# Reading a Binder Interface: Swaps Against Helicobacter MobA

The target is the molybdopterin-guanine dinucleotide biosynthesis protein MobA from Helicobacter, possibly just one domain of it.

Target sequence: MQELSCVLLCGGRSSRMQVQGQQFDKALLPFKDTTLLEHQHTKLKQWFQRVYISCKQPYSFKAAYLIEATSHFNPLVGMAHALSTLKAPLIFIPVDMPFISKESLLKLYENRPKACLIYLKSAEGFYLPNLCQLTALSYLKEALASGQEKVGALFQQIGFGVEVQESKEFSNLNTYIDYTEALNG

Starting minibinder sequence: MRLADLSDEDFRAFIREEAKAGNIEKVFDALGERDSVVIEIDDDEIVRNFVRYWRENGGRFSREEIRRALQ

The two are predicted to dock like this:
Amino acid sequence: MQELSCVLLCGGRSSRMQVQGQQFDKALLPFKDTTLLEHQHTKLKQWFQRVYISCKQPYSFKAAYLIEATSHFNPLVGMAHALSTLKAPLIFIPVDMPFISKESLLKLYENRPKACLIYLKSAEGFYLPNLCQLTALSYLKEALASGQEKVGALFQQIGFGVEVQESKEFSNLNTYIDYTEALNG
Amino acid sequence: MRLADLSDEDFRAFIREEAKAGNIEKVFDALGERDSVVIEIDDDEIVRNFVRYWRENGGRFSREEIRRALQ
Repeated sequence: MQELSCVLLCGGRSSRMQVQGQQFDKALLPFKDTTLLEHQHTKLKQWFQRVYISCKQPYSFKAAYLIEATSHFNPLVGMAHALSTLKAPLIFIPVDMPFISKESLLKLYENRPKACLIYLKSAEGFYLPNLCQLTALSYLKEALASGQEKVGALFQQIGFGVEVQESKEFSNLNTYIDYTEALNG
Repeated sequence: MRLADLSDEDFRAFIREEAKAGNIEKVFDALGERDSVVIEIDDDEIVRNFVRYWRENGGRFSREEIRRALQ
């Protein structure tokens, strides 16, 4: 797994959180004595050769940034841009899933021969963390050109889902309540 | 020669040099000339220049602004 690069997704439509009537960038939310993004970046750098932050503008700390000029509305666009630019197998992780474990990411890695895209799933559905081989790029482009916007549908169509048990590690911080509960627990 | 025509290496060097000099608006204009590009920020002065730009022009919340908004 350490020979792979990781892309931390910050720039999708789920990148903002409504807090007291205002939109906030989730990446900048206070978390573990720093920001959510910086926390995630520090953690992931222990597990991967390189960690790229996918965003429109750099953040306020030293890192490798994958800068995209165009807005995108779903993570499939960001994944396609990253694969096109970096031209390598990649693990994608959303910034709003701070509790994702190394063990779950290893399950993606261990299953990498089974399909061009490996993802995690449970009885509750699919989770966004995934591993793409470079060969996934053509399928991502085809899906986007045909108007496919549903991540789960594409994952099921071209990917291999690794069965995992539901747990806190797969929690997304989608609302202010989700975020405050994560801080308390 | 146009920024779009620079090699990735030369483009990264241009970005680093301008960011170091504090010309952050010029950096953002240059980044807009490419669909997708990797840049490395590895220097504390470059970080400070981005922070100074955002304080003067808006666009990003500081850690302090976020903490205040969440109280």

Every structure and every binding outcome below is computed, not measured.

## Arg63Leu and Ile66Thr

Problem: The parent sequence, meaning the best design so far, is here the starting one. Both swaps sit in the binder's helix 4. Arg63 packs against the target's Thr35, and Ile66 against its Phe24, Leu29 and Pro30. I'd be much obliged if you could tell me whether Arg63Leu with Ile66Thr improves the binder's affinity for the target.

Solution: Yes, affinity is predicted to improve, and both swaps join the parent sequence. Leu63 now reaches the target's Pro30 and Thr34 as well as Thr35, while Thr66 keeps Leu29 and Pro30 but gives up Phe24. A greasy leucine probably suits Pro30 better than a charged arginine does, though the two swaps are not separated.

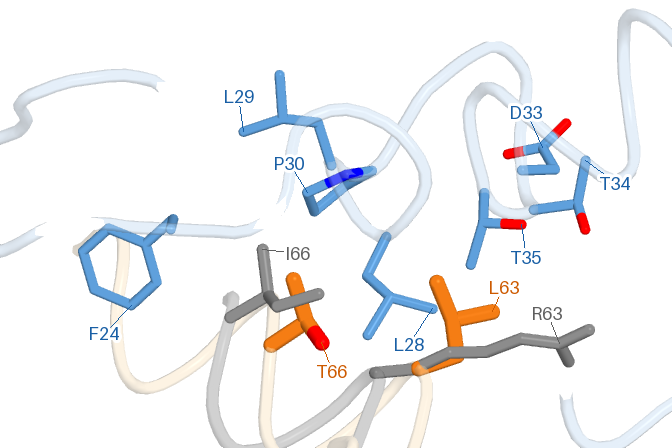
Arg63Leu and Ile66Thr beside the target's Leu29, Pro30, Thr34 and Thr35, with the old side chains gray, the new ones orange and the target's residues blue. In every panel, a dashed line is a polar contact in that particular model; the text goes by what most predictions agree on, which may be fewer bonds.

## Asp35Leu and Thr66Arg

Problem: Asp35 lies in a loop of the binder, just grazing the target's Ile67, Ala69 and His81. Thr66, in helix 4, rests on Leu29 and Pro30. Does the mutant with Asp35Leu and Thr66Arg enhance binding to the target?

Solution: No, it is predicted to reduce binding severely, and the parent sequence stays as it was. The model finds no docking it can trust, so there are no new contacts to read. One plausible reason is that Thr66Arg sets a charge beside the greasy Leu29 and Pro30, but Asp35Leu may share the blame.

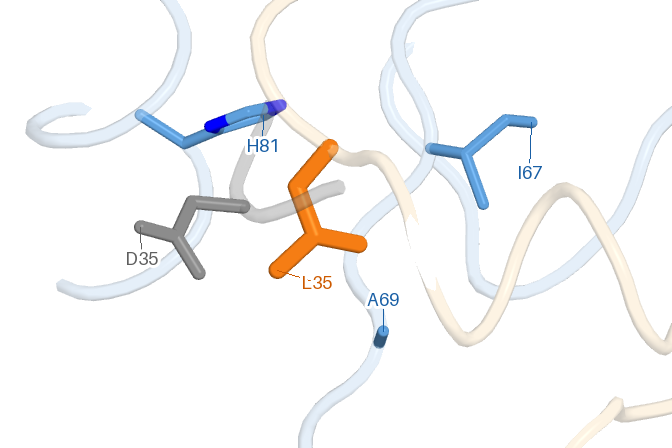
Asp35Leu near the target's Ile67, Ala69 and His81.

## Asp42Ala, Asp44Pro, Val47Glu and Arg60Val

Problem: Asp42, in a loop, hovers near the target's Lys62. In helix 3, Asp44 forms a salt bridge with that same lysine and Val47 packs on Phe61. Arg60, in a later loop, packs on Leu28, Gln57 and Tyr59, and hydrogen-bonds to Tyr59 and to the backbone of Gln57. True or false: the mutant carrying all four swaps binds the target less tightly than the parent sequence does.

Solution: True; it is predicted to bind far less tightly, and none of the swaps is kept. Again the predicted complex is too uncertain to give contacts. Charge offers a likely reason, since Asp44Pro removes the acid that pairs with Lys62, but four swaps at once leave the share of each unknown.

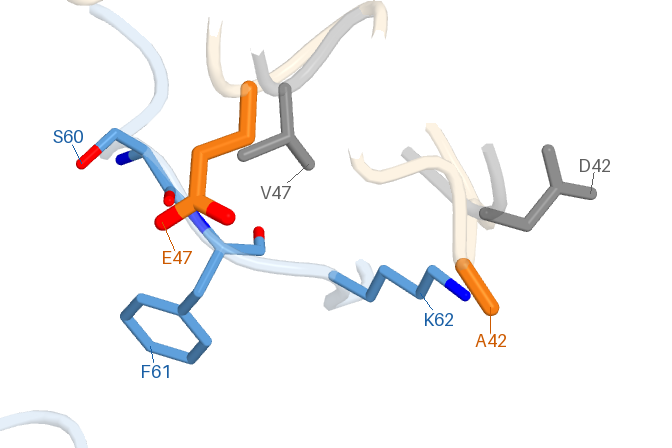
Val47Glu and Asp42Ala near the target's Ser60, Phe61 and Lys62, with the mutant laid onto the earlier design's pose.

## Val37Ala and Arg67Lys

Problem: Val37 is in the binder's strand, where its backbone hydrogen-bonds with the backbone of the target's Ile67 and its side chain packs on the same residue. Arg67, in helix 4, packs on Pro30. Might the mutant with Val37Ala and Arg67Lys be expected to bind the target more poorly?

Solution: Yes, poorer binding is expected, and the parent sequence is unchanged. Ala37 keeps the backbone pairing but loses the side-chain packing on Ile67. Lys67 still packs on Pro30, and the binder's Ser36 newly meets His81. These contacts don't show which swap does the harm.

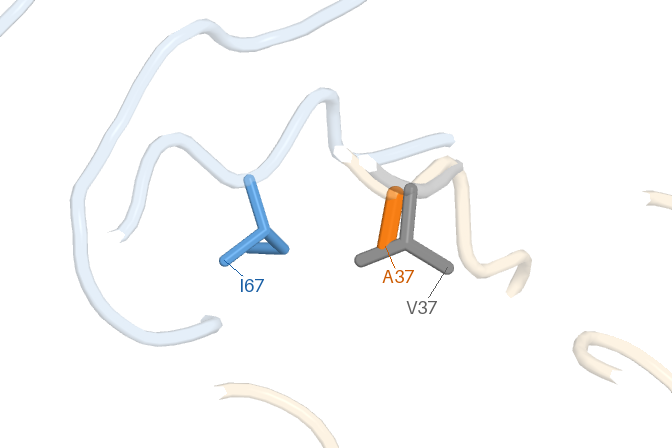
Val37Ala at the target's Ile67.

## Asp35Gly and Trp54Tyr

Problem: Asp35, in its loop, still only brushes the target's Ile67, Ala69 and His81. Trp54, in helix 3, packs on Pro58, Tyr59 and Ser60. Could you kindly tell me whether Asp35Gly with Trp54Tyr improves the affinity of this binder for the target?

Solution: Yes, affinity is predicted to improve, and both swaps are carried forward. Gly35 makes the same light contacts plus one with Glu68. Tyr54 hydrogen-bonds to the backbone of Pro58. That bond may help, because tyrosine adds a hydroxyl while staying aromatic, but Gly35 arrives with it and could matter as much.

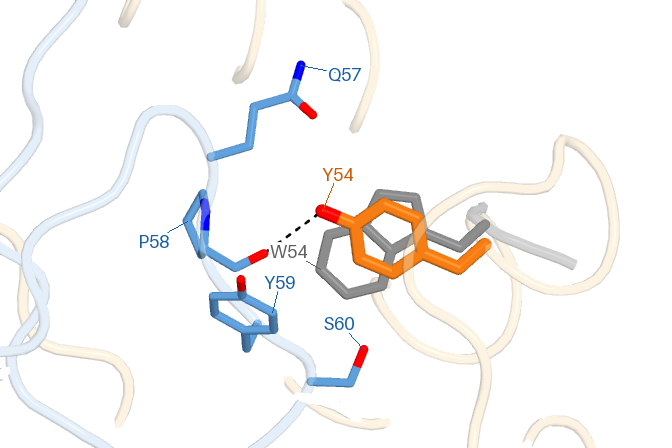
Trp54Tyr beside the target's Gln57, Pro58, Tyr59 and Ser60.

## Phe28Tyr and Arg67Lys

Problem: Phe28, in helix 2, packs on the target's Gln57, and Arg67, in helix 4, packs on Pro30. Does the mutant with Phe28Tyr and Arg67Lys enhance binding of the binder to the target?

Solution: No, it is predicted to reduce binding by a wide margin, so the parent sequence stands. Yet Tyr28 still packs on Gln57 and Lys67 still packs on Pro30. The contacts do not explain so large a fall, nor do they say which swap causes it.

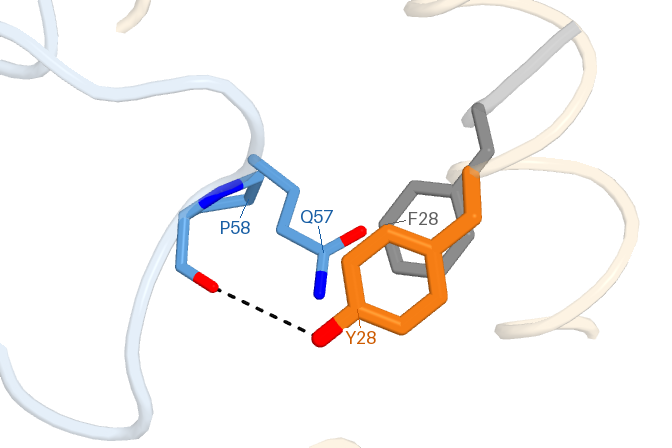
Phe28Tyr near the target's Gln57 and Pro58.

## Glu25Asp, Gly35Asn, Asn57His and Thr66Ile

Problem: Glu25 in helix 2 and Asn57 in helix 3 have no steady contact with the target. Gly35 lightly touches Ile67, Glu68, Ala69 and His81 from its loop, and Thr66 in helix 4 packs on Pro30. True or false: the mutant with these four swaps binds less tightly than the parent sequence does.

Solution: True, it is predicted to bind less tightly, and the swaps are dropped. Ile66 actually touches more of the target, namely Phe24, Leu28, Leu29 and Pro30. Asn35, however, keeps only glancing contact with Ala69 and His81, and the binder's Val37 loses its packing on Ile67. Asparagine may simply be too bulky where glycine sat, but with four swaps together this stays a guess.

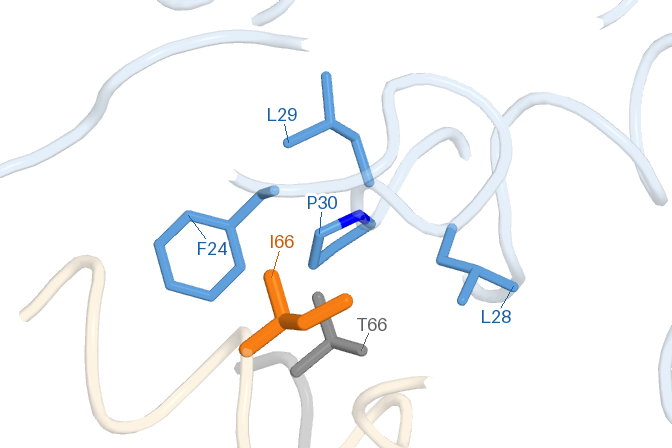
Thr66Ile among the target's Phe24, Leu28, Leu29 and Pro30.

## Phe28Tyr and Arg60Tyr

Problem: Phe28, in helix 2, packs on the target's Gln57. Arg60, in the loop before helix 4, forms a salt bridge with Asp25, hydrogen-bonds to the backbone of Gln57 and packs on Tyr59. Might the mutant with Phe28Tyr and Arg60Tyr be expected to bind the target more poorly?

Solution: Yes, poorer binding is expected, and neither swap is kept. Tyr28 still packs on Gln57, while Tyr60 is left with a faint touch on Leu28. The likely reason is charge: tyrosine has none to offer Asp25. Phe28Tyr may still contribute.

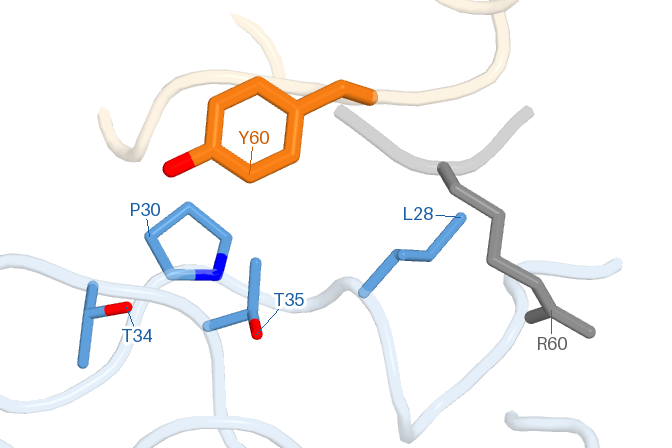
Arg60Tyr near the target's Leu28, Pro30, Thr34 and Thr35, with the old binder laid onto the new pose.

## Glu25Asp and Gly35Arg

Problem: Glu25, in helix 2, has no steady partner on the target. Gly35, in its loop, lightly touches Ile67, Glu68, Ala69 and His81. I'd be grateful to know whether Glu25Asp with Gly35Arg improves the binder's affinity for the target.

Solution: No, affinity is predicted to drop, and the parent sequence remains. Arg35 does pack on Ala69, and the binder's Ile41 gains Lys62, but Val37 no longer packs on Ile67. A long side chain probably fits poorly here. Asp25 still touches nothing steadily, so it looks the less likely culprit, though it isn't ruled out.

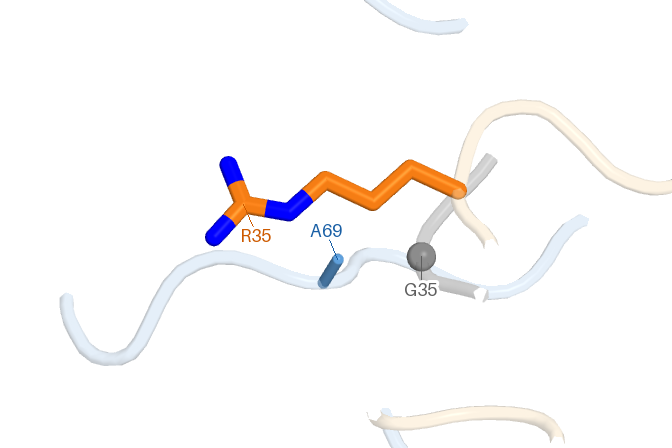
Gly35Arg at the target's Ala69.

## Val37Ala and Val51Ala

Problem: Val37, in the strand, pairs backbone to backbone with the target's Ile67 and packs on it. Val51, in helix 3, only skims Ser60. Does the mutant with Val37Ala and Val51Ala enhance binding to the target?

Solution: Yes, it is predicted to enhance binding, and both alanines enter the parent sequence. Ala37 keeps the backbone pairing without the packing. Ala51 hydrogen-bonds to Ser60 through its own backbone, a gain that may account for some of the improvement. The same Val37Ala was in a losing mutant earlier, alongside Arg67Lys and on an older parent sequence, so its effect seems to depend on its company or its background.

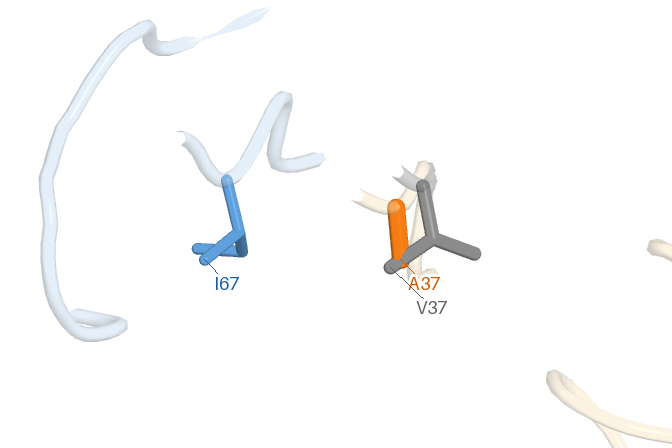
Val37Ala at the target's Ile67.

## Asp43Met and Arg67Ile

Problem: Asp43 sits in the loop before helix 3, close to the target's Lys62 but barely in contact. Arg67, in helix 4, packs on Pro30. True or false: the mutant with Asp43Met and Arg67Ile binds the target less tightly than the parent sequence does.

Solution: True; binding is predicted to be much weaker, and the parent sequence is kept. No reliable docking emerges, so the new side chains cannot be placed. Losing an acid near the positively charged Lys62 may be part of the reason, but Arg67Ile is not tested apart from it.

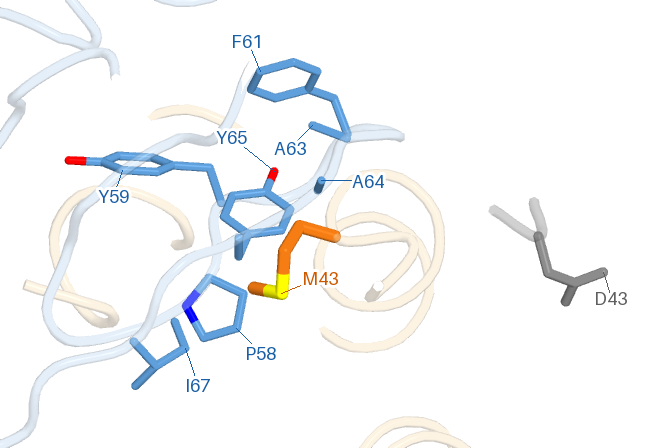
Asp43Met near the target's Pro58, Tyr59, Phe61 and Ala63, with the mutant laid onto the earlier design's pose.

## Asp8Leu, Val38Leu, Asp42Glu and Tyr54Gln

Problem: Asp8, in helix 1, has no steady contact with the target. Val38, in the strand, packs on Tyr52, and Asp42, in a loop, grazes Lys62. Tyr54, in helix 3, hydrogen-bonds to the backbone of Pro58. Might the mutant with all four swaps be expected to bind more poorly?

Solution: Yes, poorer binding is expected, and all four swaps are set aside. Leu38 reaches further, to Tyr52, Leu66 and Thr85, and Glu42 still grazes Lys62. Gln54 trades the Pro58 bond for one to Ser60, and the binder's Ser36 loses His81. Glutamine has no aromatic ring to replace tyrosine's, which may be the cost, though no single swap is isolated.

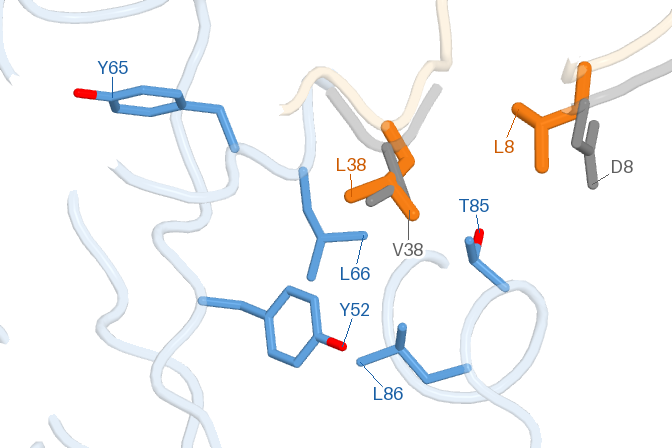
Val38Leu and Asp8Leu, with the target's Tyr52, Tyr65, Leu66, Thr85 and Leu86.

## Asp44Tyr and Leu63Met

Problem: Asp44, in helix 3, holds a salt bridge with the target's Lys62. Leu63, in helix 4, packs on Pro30, Thr34 and Thr35. Would you tell me whether Asp44Tyr with Leu63Met improves the binder's affinity for the target?

Solution: No, affinity is predicted to drop, and the parent sequence is untouched. Met63 keeps all three of leucine's contacts. Tyr44 still packs on Lys62 but has no negative charge to pair with it, and that is the likelier reason for the loss.

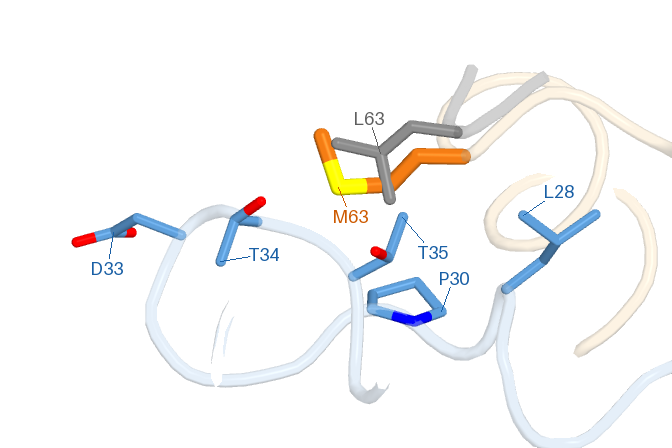
Leu63Met among the target's Leu28, Pro30, Asp33, Thr34 and Thr35.

## Leu6Met, Ile24Met, Arg48Ala and Phe61Pro

Problem: Leu6 in a loop, Ile24 in helix 2 and Arg48 in helix 3 make no steady contact with the target. Phe61, in the loop leading to helix 4, packs on the target's Phe24. Does the mutant with these four swaps enhance binding of the binder to the target?

Solution: Yes, it is predicted to enhance binding, and all four swaps are carried forward. Pro61 packs on Leu28 instead of Phe24, and the binder's Leu31 shifts from Ile67 to Pro58. Met6, Met24 and Ala48 still touch nothing steadily. The contacts don't explain the gain, and it belongs to the set as a whole.

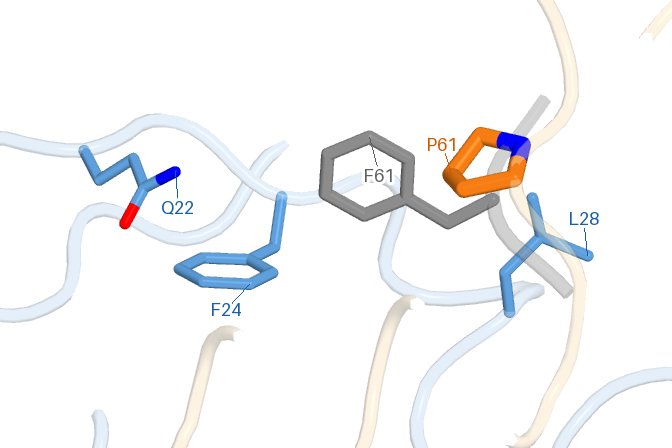
Phe61Pro near the target's Gln22, Phe24 and Leu28.

## Leu31Arg and Ala51Asp

Problem: Leu31, in helix 2, packs on the target's Pro58. Ala51, in helix 3, hydrogen-bonds to Ser60 through its backbone. True or false: the mutant with Leu31Arg and Ala51Asp binds the target less tightly than the parent sequence does.

Solution: True; it is predicted to bind less tightly, so the parent sequence stands. Arg31 packs on Ile67 rather than Pro58, and Asp51 keeps the backbone bond to Ser60. A charged arginine is probably a poor match for this greasy surface, though Ala51Asp may add to the loss.

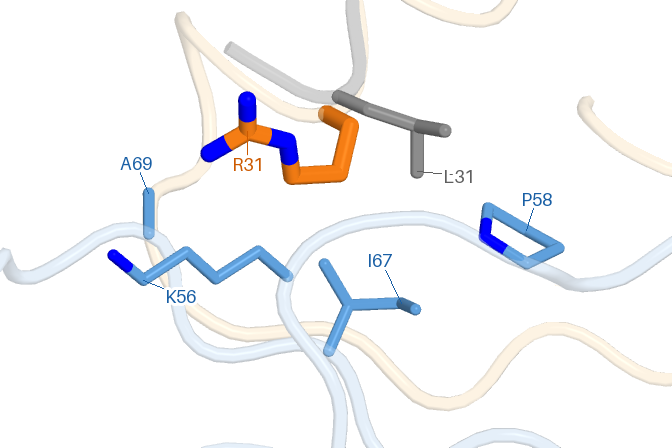
Leu31Arg near the target's Lys56, Pro58, Ile67 and Ala69.

## The final design

The best design overall is the mutant that brought in Leu6Met, Ile24Met, Arg48Ala and Phe61Pro on top of the earlier gains. It is predicted to bind far better than the starting design.

Final binder sequence: MRLADMSDEDFRAFIREEAKAGNMEKVFDALGERGSAVIEIDDDEIVANFARYYRENGGRPSLEETRRALQ

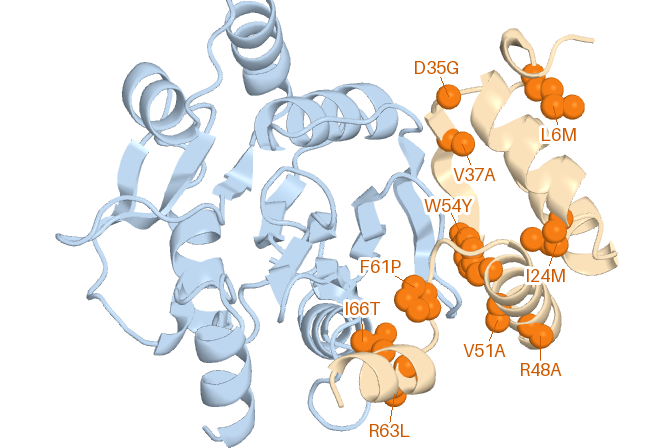
The whole final complex, with the target pale blue, the binder pale orange and the side chains that differ from the start shown as orange spheres.

## What this target wants from a binder

The predictions favor a binder strand that pairs with the target's own strand: the backbones of Ala37, Ile39 and Ile41 bond with those of Ile67, Tyr65 and Ala63. Just before it, position 35 seems to want glycine, since every mutant with a larger residue there does worse, always with other swaps present. At 37, alanine is workable, but its outcome varies with context.

Charge matters at two places. An acid at 44 suits the target's Lys62, and an arginine at 60 suits Asp25; every mutant that removes either one loses, though never as a lone swap.

Greasy side chains suit 31, near Pro58 and Ile67, and 63, over Pro30. Position 54 appears to favor tyrosine, which is aromatic and can hydrogen-bond. Phe28 and Arg67 are best left alone: every mutant that changes them does worse, for reasons the contacts leave open.

What to avoid, then, is bulk at 35, charge set against greasy surface at 31 or 66, and the loss of the acids facing Lys62. Extra contacts alone are a poor guide, as Thr66Ile and Val38Leu both show.